# A nanobody against a Flavobacterium carboxypeptidase-like regulatory domain-containing protein

The surface covered by the nanobody was a patch of beta strands and adjoining loops, where an exposed tyrosine and several aliphatic side chains lay among acidic and basic residues. It belonged to a carboxypeptidase-like regulatory domain-containing protein from Flavobacterium, and the sequence used may be just one domain of that protein. All complexes described here were computer models, and every binding outcome was a prediction drawn from them, not a measurement.

Target sequence: MKQLLYISFFLFSILSFGQNIKTKTIKVFVFGSVSYIKTQIPVFEADILIYTDGRVRETKTDKDGKFQIEVKEGDELIFSVLGYDEQKILITDKNCYKIFLWSKDFDVWESRKTFKKNRRYYRKLEKEILKKEKKGIYDCFD

Starting nanobody: QVQLQESGGGLVQPGGSLRLSCAASGTTVSKNTMGWYRQAPGKERELVASITPQGLKGYAESVEGRFTISRDNVKNTLYLQMNSLKPEDTAMYYCRDIALDSWGQGTQVTVSS

Modelled complex:
Amino acid sequence: MKQLLYISFFLFSILSFGQNIKTKTIKVFVFGSVSYIKTQIPVFEADILIYTDGRVRETKTDKDGKFQIEVKEGDELIFSVLGYDEQKILITDKNCYKIFLWSKDFDVWESRKTFKKNRRYYRKLEKEILKKEKKGIYDCFD
Amino acid sequence: QVQLQESGGGLVQPGGSLRLSCAASGTTVSKNTMGWYRQAPGKERELVASITPQGLKGYAESVEGRFTISRDNVKNTLYLQMNSLKPEDTAMYYCRDIALDSWGQGTQVTVSS
């Protein structure tokens, strides 16, 4: 009768029980703010802590700022990412999510030369990201 | 200049308990997300427990209900209370300031009958 413990152990990628409690894999795209540009861009290859109902998991975004994770409909996920304010989402019947993080407000000195170099870099990256967006790389509909 | 120093590891029998400590300097344990990680021989390092500045605690599924993360802001020290220890908990345990990506040297926990 109490199969939920063993089901979650063996079928974590397939199924769990309860009212709308089936375990499902979701896709999450993570975007973050950057001081040098207006566009929030993917948070590449970053460690992500994900808190759900007393549990924490660690995962890593890929080169497109994406990761996958097993969840249950109705879960509230809290995301903690280095340098960003925490963000919470509610898992619904959707299987793909975009989250937008805001960088923490740091009082960090930066020379004018370094600022211009970083801004130039991020403006180029922004152009690359916009091209990928047009190609559908960050779309939730596969 | 962040320094994290773990202590409290050792050899215990299955079902026993240990309390790990992580004394911090150059950072404040209440202001950054802090975590305990472990690495068993031949395995990758894995997150065991974490605590955010707001006091939100989280645990790996394998230790939930047995381990408790806490901190003492006066002593600037992070703790891991480990109860009902199993041979599978045998590993080197590391303290990490996750916000600064700073690690301690580790303390060995060995659970063997």

Numbering runs sequentially along each chain, without an antibody numbering scheme. Swaps always refer to the binder, and each step was made on the working design, the best so far, and compared with it.

At the start, the binder's CDR2 lay along the target's Y51 and I78 and made backbone hydrogen bonds to target G54 and V56. In CDR3, binder R96 paired with target D47 and E58, while binder I98 met target L49. From the framework, binder Y37 hydrogen-bonded to target E58, L47 rested against target V56 and E58, and E61 and E64 formed salt bridges with target R55.

## The CDR2 edge and CDR3

Step 1 made the swap Y59D in CDR2, and predicted affinity rose. The aspartate kept the tyrosine's backbone hydrogen bonds to target G54 and V56 and added a salt bridge to target R55. Binder E64 lost its own bridge to that arginine, and E61 no longer lay against it. A negative charge right beside the backbone pairing may have served R55 better than the framework acids had. Y59D entered the working design.

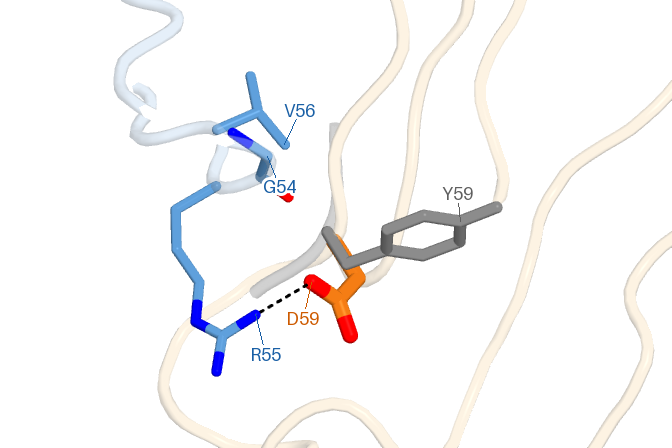
Y59D beside target G54, R55 and V56, with the old side chain in gray, the new one in orange and target residues in blue. Here and below, any dashes link polar atoms that lie close in one sampled model; only those that persist from model to model count as bonds in the text.

Step 2 combined S50R + D59I, both in CDR2, for a large predicted loss. Binder S50 had hydrogen-bonded to target Y51, and D59 had paired with target R55, but the variant could not be placed reliably enough to read its contacts. Crowding by the arginine and removal of the acid were both plausible causes. Neither swap was kept.

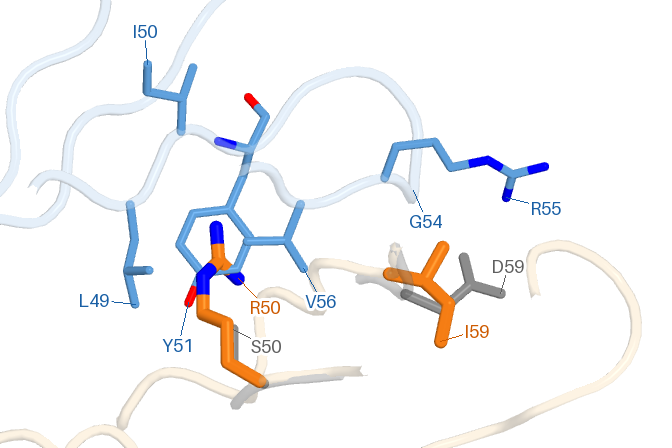
S50R + D59I laid onto the earlier design's pose, near target L49, Y51, R55 and V56.

With A99T in CDR3, step 3 left predicted affinity about level. Alanine had only grazed target L82, and the branched threonine rested more fully against it. That extra contact with a loop residue brought no evident benefit, and the working design retained alanine.

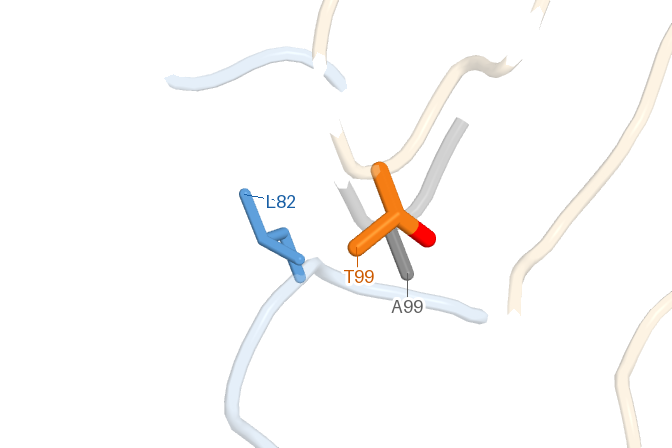
A99T next to target L82.

## CDR2 along the target's Y51 and R55

In step 4, T52K + L56M in CDR2 was predicted to diminish binding. The lysine stayed against target Y51, as threonine had, and reached a salt bridge with target E86. Methionine preserved the leucine's contacts with target Y51 and I78. Binder L47 also gained contact with target E58, and binder S50 with Y51. These contacts did not explain the loss, though two long, flexible side chains may have been costly to hold in place. The pair was dropped.

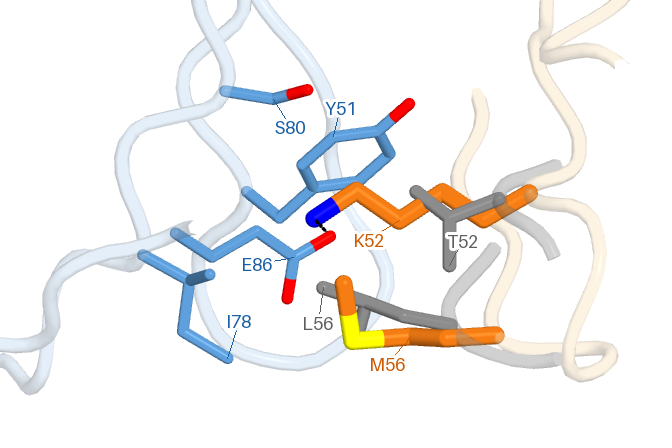
T52K + L56M among target Y51, I78, S80 and E86.

Step 5 introduced G58A in CDR2, and the modelled interface deteriorated sharply. The binder's glycine had sat in light contact with target Y51, G54, R55 and V56, and alanine pressed against all of them. Since this position directly preceded the backbone pairing at binder 59, even a methyl group probably crowded the fit, or the backbone needed a shape that only glycine adopts easily. Glycine stayed.

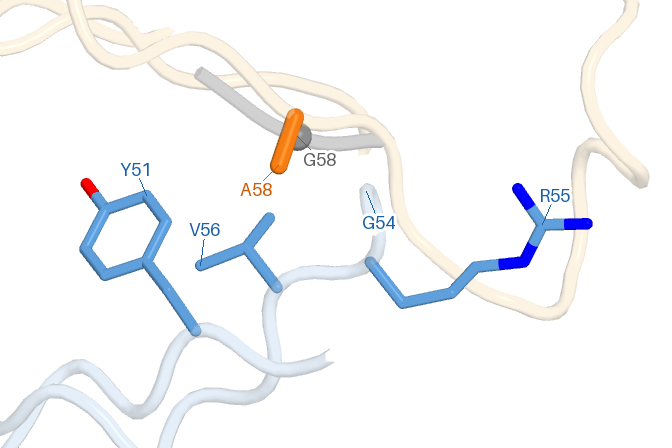
G58A facing target Y51, G54, R55 and V56.

L56I, the CDR2 swap in step 6, made no appreciable difference to predicted binding. Isoleucine covered target Y51 and I78 just as leucine had, and binder S50 settled against Y51. This hydrophobic spot seemed to accept either branching pattern, and leucine was retained.

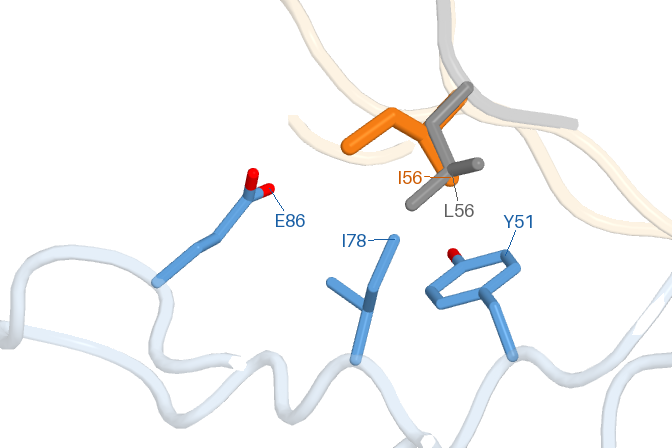
L56I with target Y51, I78 and E86.

Step 7 lengthened the CDR2 acid with D59E, and predicted affinity held steady. The backbone hydrogen bonds to target G54 and V56 survived, but the salt bridge to target R55 did not. That particular bridge therefore looked dispensable, and a negative charge in the neighborhood may have been enough. The working design kept aspartate.

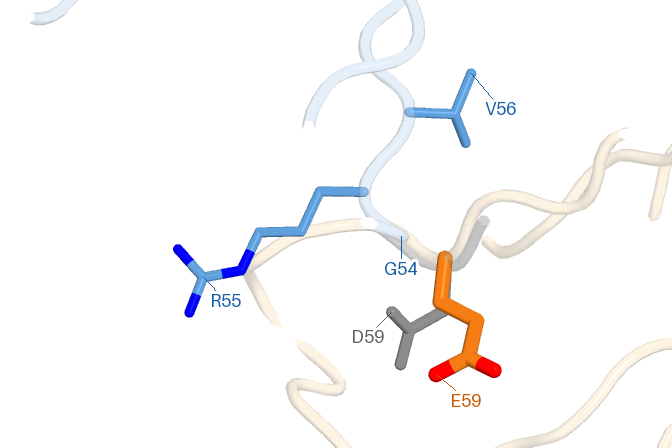
D59E beside target G54, R55 and V56.

Step 8 tried G58L in CDR2, and predicted affinity fell steeply. Where the binder's glycine had fitted close to target Y51 and the G54 to V56 stretch, leucine left no dependable model of the complex. As with alanine, a lack of room was a likely cause. The swap was set aside.

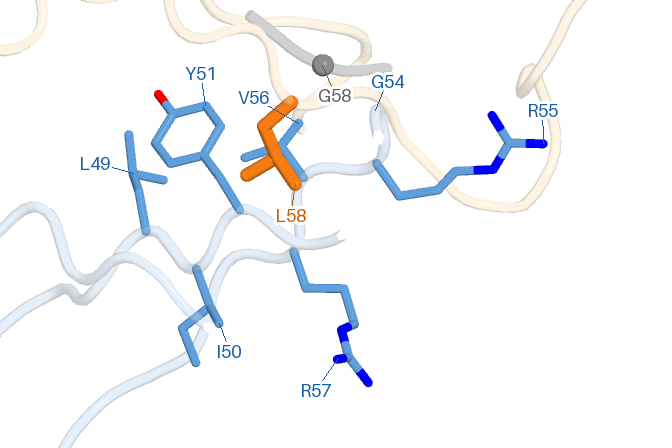
G58L laid onto the earlier design's pose, near target Y51, G54, R55 and V56.

## The target's L49 face and its surroundings

Step 9 placed I98W in CDR3, and the modelled interface improved. In the working design, isoleucine had only brushed target L49. Tryptophan spread across target D47, I48, L49, S80, V81 and L82 and hydrogen-bonded to target E58, while binder S50 gained contact with target Y51. The indole appeared to suit this mixed surface by offering a broad ring to the aliphatic side chains and an NH donor to the acid. I98W was carried forward.

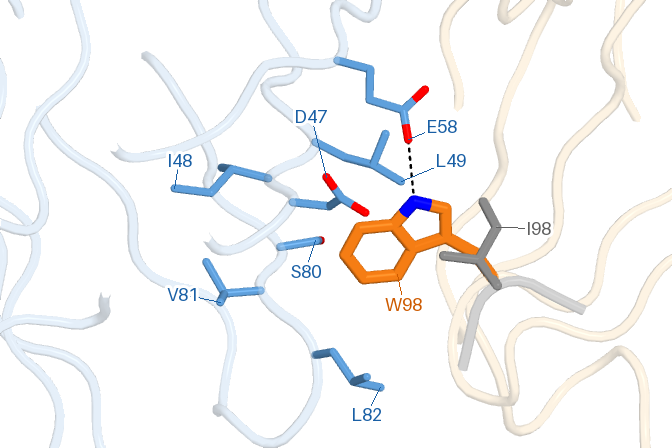
I98W among target D47, I48, L49, E58, S80, V81 and L82.

Reversing the CDR2 charge with D59R in step 10 brought a predicted loss. The backbone hydrogen bonds remained, but the salt bridge to target R55 disappeared. Binder S50 drew away from target Y51 and V56, and binder E61 moved against R55. Because glutamate had lost the same bridge without penalty, the likelier problem was a positive charge next to the target's arginine. Aspartate remained in place.

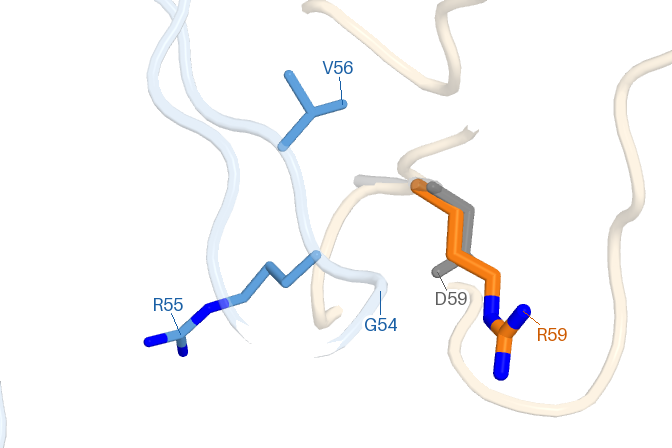
D59R beside target G54, R55 and V56.

Step 11, K57I in CDR2, produced neither a predicted gain nor a loss. Lysine and isoleucine alike only skimmed target Y51 and G54. The side chain seemed too peripheral for its charge or hydrophobicity to matter much, and lysine was kept.

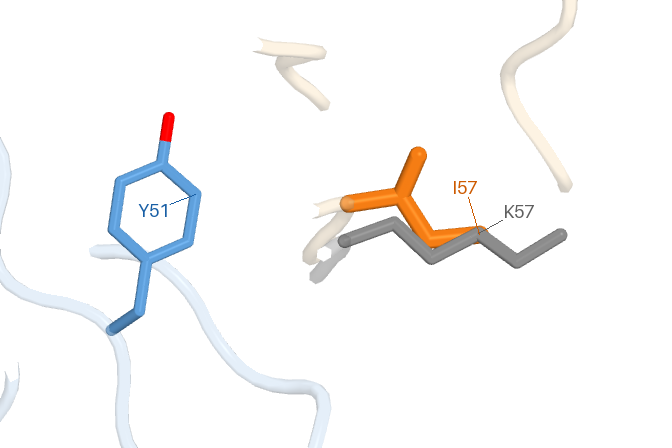
K57I near target Y51.

Step 12 paired T33I + W98F, in CDR1 and CDR3, with predicted binding essentially unchanged. At binder 33, slight contact with target L49 and S80 persisted, while a light touch shifted from Y51 to L82. Phenylalanine kept the contact with target L49 but gave up the tryptophan's wider reach and its hydrogen bond to target E58. The contacts did not explain why this cost so little. An aromatic ring over L49 may have supplied most of the benefit, or isoleucine may have compensated. The working design did not change.

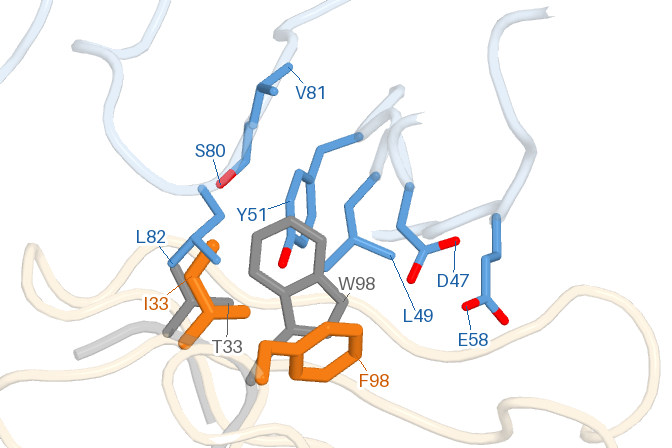
T33I + W98F with target D47, L49, Y51, E58, S80 and L82.

S50F + W98M, in CDR2 and CDR3, was predicted to diminish binding severely in step 13. Binder S50 had lain against target Y51 and V56, and W98 had covered the L49 face, but the variant had no trustworthy placement. A rigid ring may have been too much for the serine's space, and methionine lacked the breadth of an indole. The blame could not be divided, and both swaps were discarded.

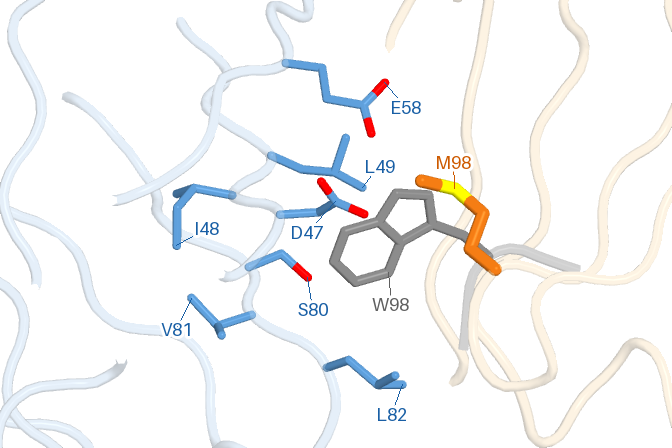
W98M among target D47, L49, E58, S80, V81 and L82.

In step 14, T52S + K57N in CDR2 left the modelled interface about as good as before. Threonine had rested against target Y51 and E86, whereas serine reached them only lightly. Asparagine, like lysine, stayed at the margin of target Y51 and G54. Small polar residues seemed acceptable at both sites, but neither swap was adopted.

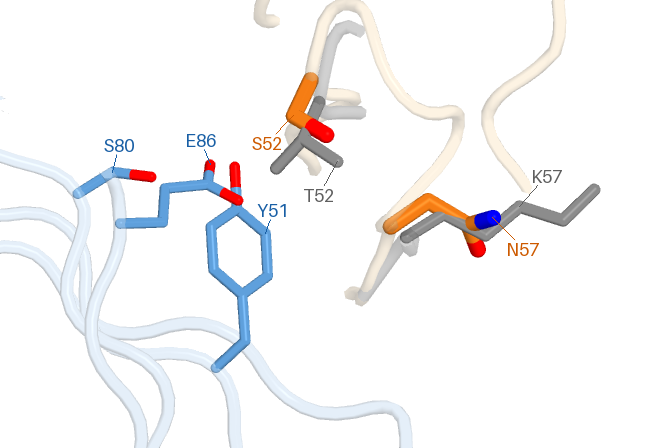
T52S + K57N near target Y51, S80 and E86.

Predicted affinity fell in step 15 with T52R + W98L, in CDR2 and CDR3. Arginine kept the threonine's contacts with target Y51 and E86 and added a salt bridge to E86, while binder L47 gained contact with target E58. Leucine at binder 98 reached only target L49 and lost the hydrogen bond to E58. Either the missing aromatic ring or the long basic side chain could have been responsible. As in step 4, a bridge to E86 was not enough to yield a predicted gain, and the pair was dropped.

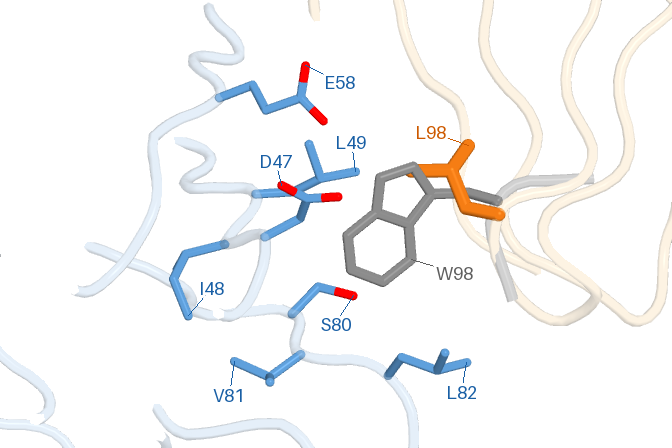
W98L among target D47, L49, E58, S80, V81 and L82.

## CDR1 and CDR2 around the target's L49 and Y51

Step 16 put T33F into CDR1, and the modelled interface deteriorated. Threonine had lightly touched target L49, Y51 and S80. Phenylalanine leaned on S80 alone, and binder W98 lost contact with target I48. The ring may have nudged the tryptophan, whereas the smaller isoleucine had been tolerated at 33 alongside F98. Threonine stayed.

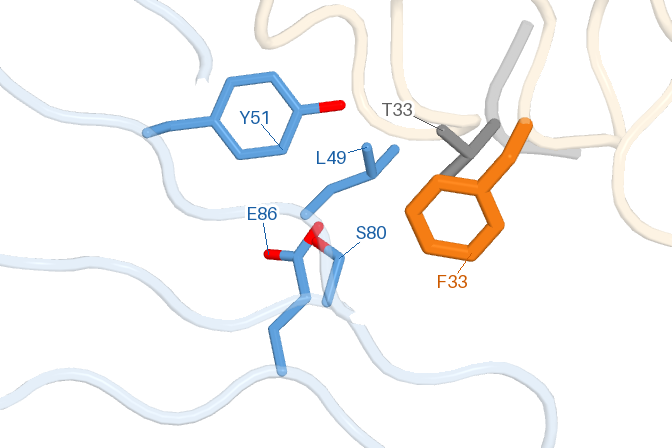
T33F near target L49, Y51, S80 and E86.

Step 17 joined S50M + A99T, in CDR2 and CDR3, and was predicted to boost binding. Methionine gave up the serine's hydrogen bond to target Y51 but lay against Y51 and V56 and extended to target L49. Threonine at 99, like alanine, only grazed target L82. Binder Y37 lost some contact with target E58, as did binder W98 with target I48.

A99T alone had been neutral in step 3, which pointed to methionine, although that comparison predated W98 and S50M was never tried alone. A flexible, nonpolar chain plausibly filled a space that arginine and phenylalanine may have fitted poorly. Both swaps entered the working design.

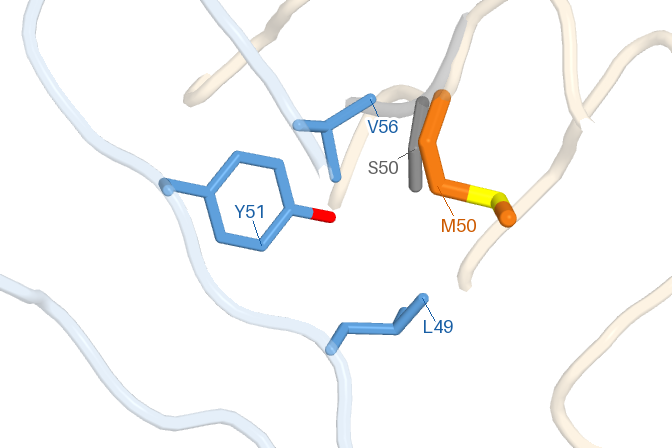
S50M with target L49, Y51 and V56.

G58E in CDR2 gave a large predicted loss in step 18. The binder's glycine had been tucked beside target Y51, G54, R55 and V56, and with glutamate the binding arrangement became uncertain. An acid near target R55 might have seemed attractive, but the result matched those for alanine and leucine and suggested that this position had no room for a side chain. The swap was not kept.

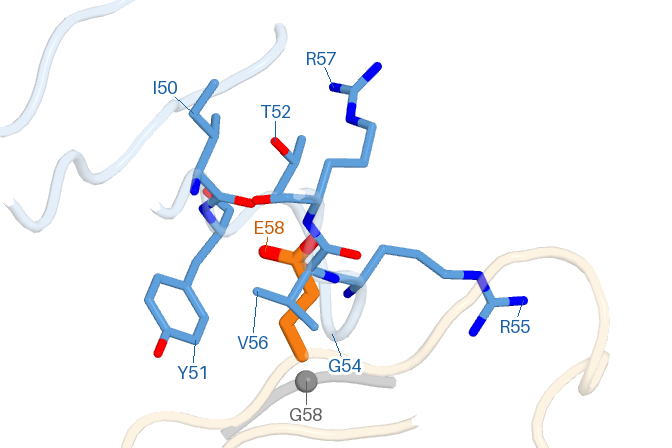
G58E laid onto the earlier design's pose, near target Y51, G54, R55 and V56.

## The assembled interface

The best design overall carried S50M + Y59D + I98W + A99T. Its predicted binding was far better than that of the starting nanobody, and its interface was modelled with confidence.

Final nanobody: QVQLQESGGGLVQPGGSLRLSCAASGTTVSKNTMGWYRQAPGKERELVAMITPQGLKGDAESVEGRFTISRDNVKNTLYLQMNSLKPEDTAMYYCRDWTLDSWGQGTQVTVSS

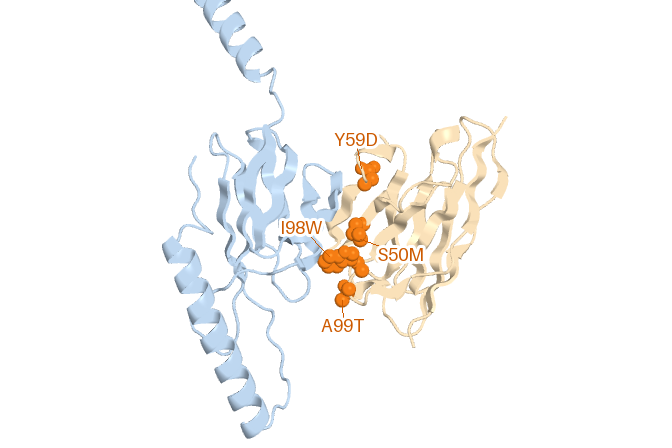
The whole final complex, with the target in pale blue, the binder in pale orange and the side chains that differ from the start as orange spheres.

## What the predictions favored

Along the target's G54 to V56 edge, the predictions favored glycine at binder 58, followed by an acid at 59 whose backbone paired with the target. Aspartate and glutamate both served near target R55. The swaps to avoid were arginine at 59 and, above all, any replacement of G58, since small, hydrophobic and acidic side chains all brought large predicted losses.

Across target L49, Y51 and V56, the best model placed a flexible, nonpolar methionine at binder 50, while variants containing arginine or phenylalanine there fared very poorly. Leucine or isoleucine at binder 56 covered target Y51 and I78. At binder 98 the predictions favored an aromatic ring over target L49, with the best support for tryptophan, which also hydrogen-bonded to target E58. That acid was held by binder Y37 and R96 too, and binder L47 lay against target V56 and R57, though none of these three binder positions was varied.

Around the rim, the predictions favored modest side chains: no bulky ring at binder 33, and threonine or serine at 52. Long basic residues at 52 reached target E86 but appeared only in paired swaps with predicted losses. Binder 57 and 99 tolerated the swaps tried, with no clear predicted benefit of their own.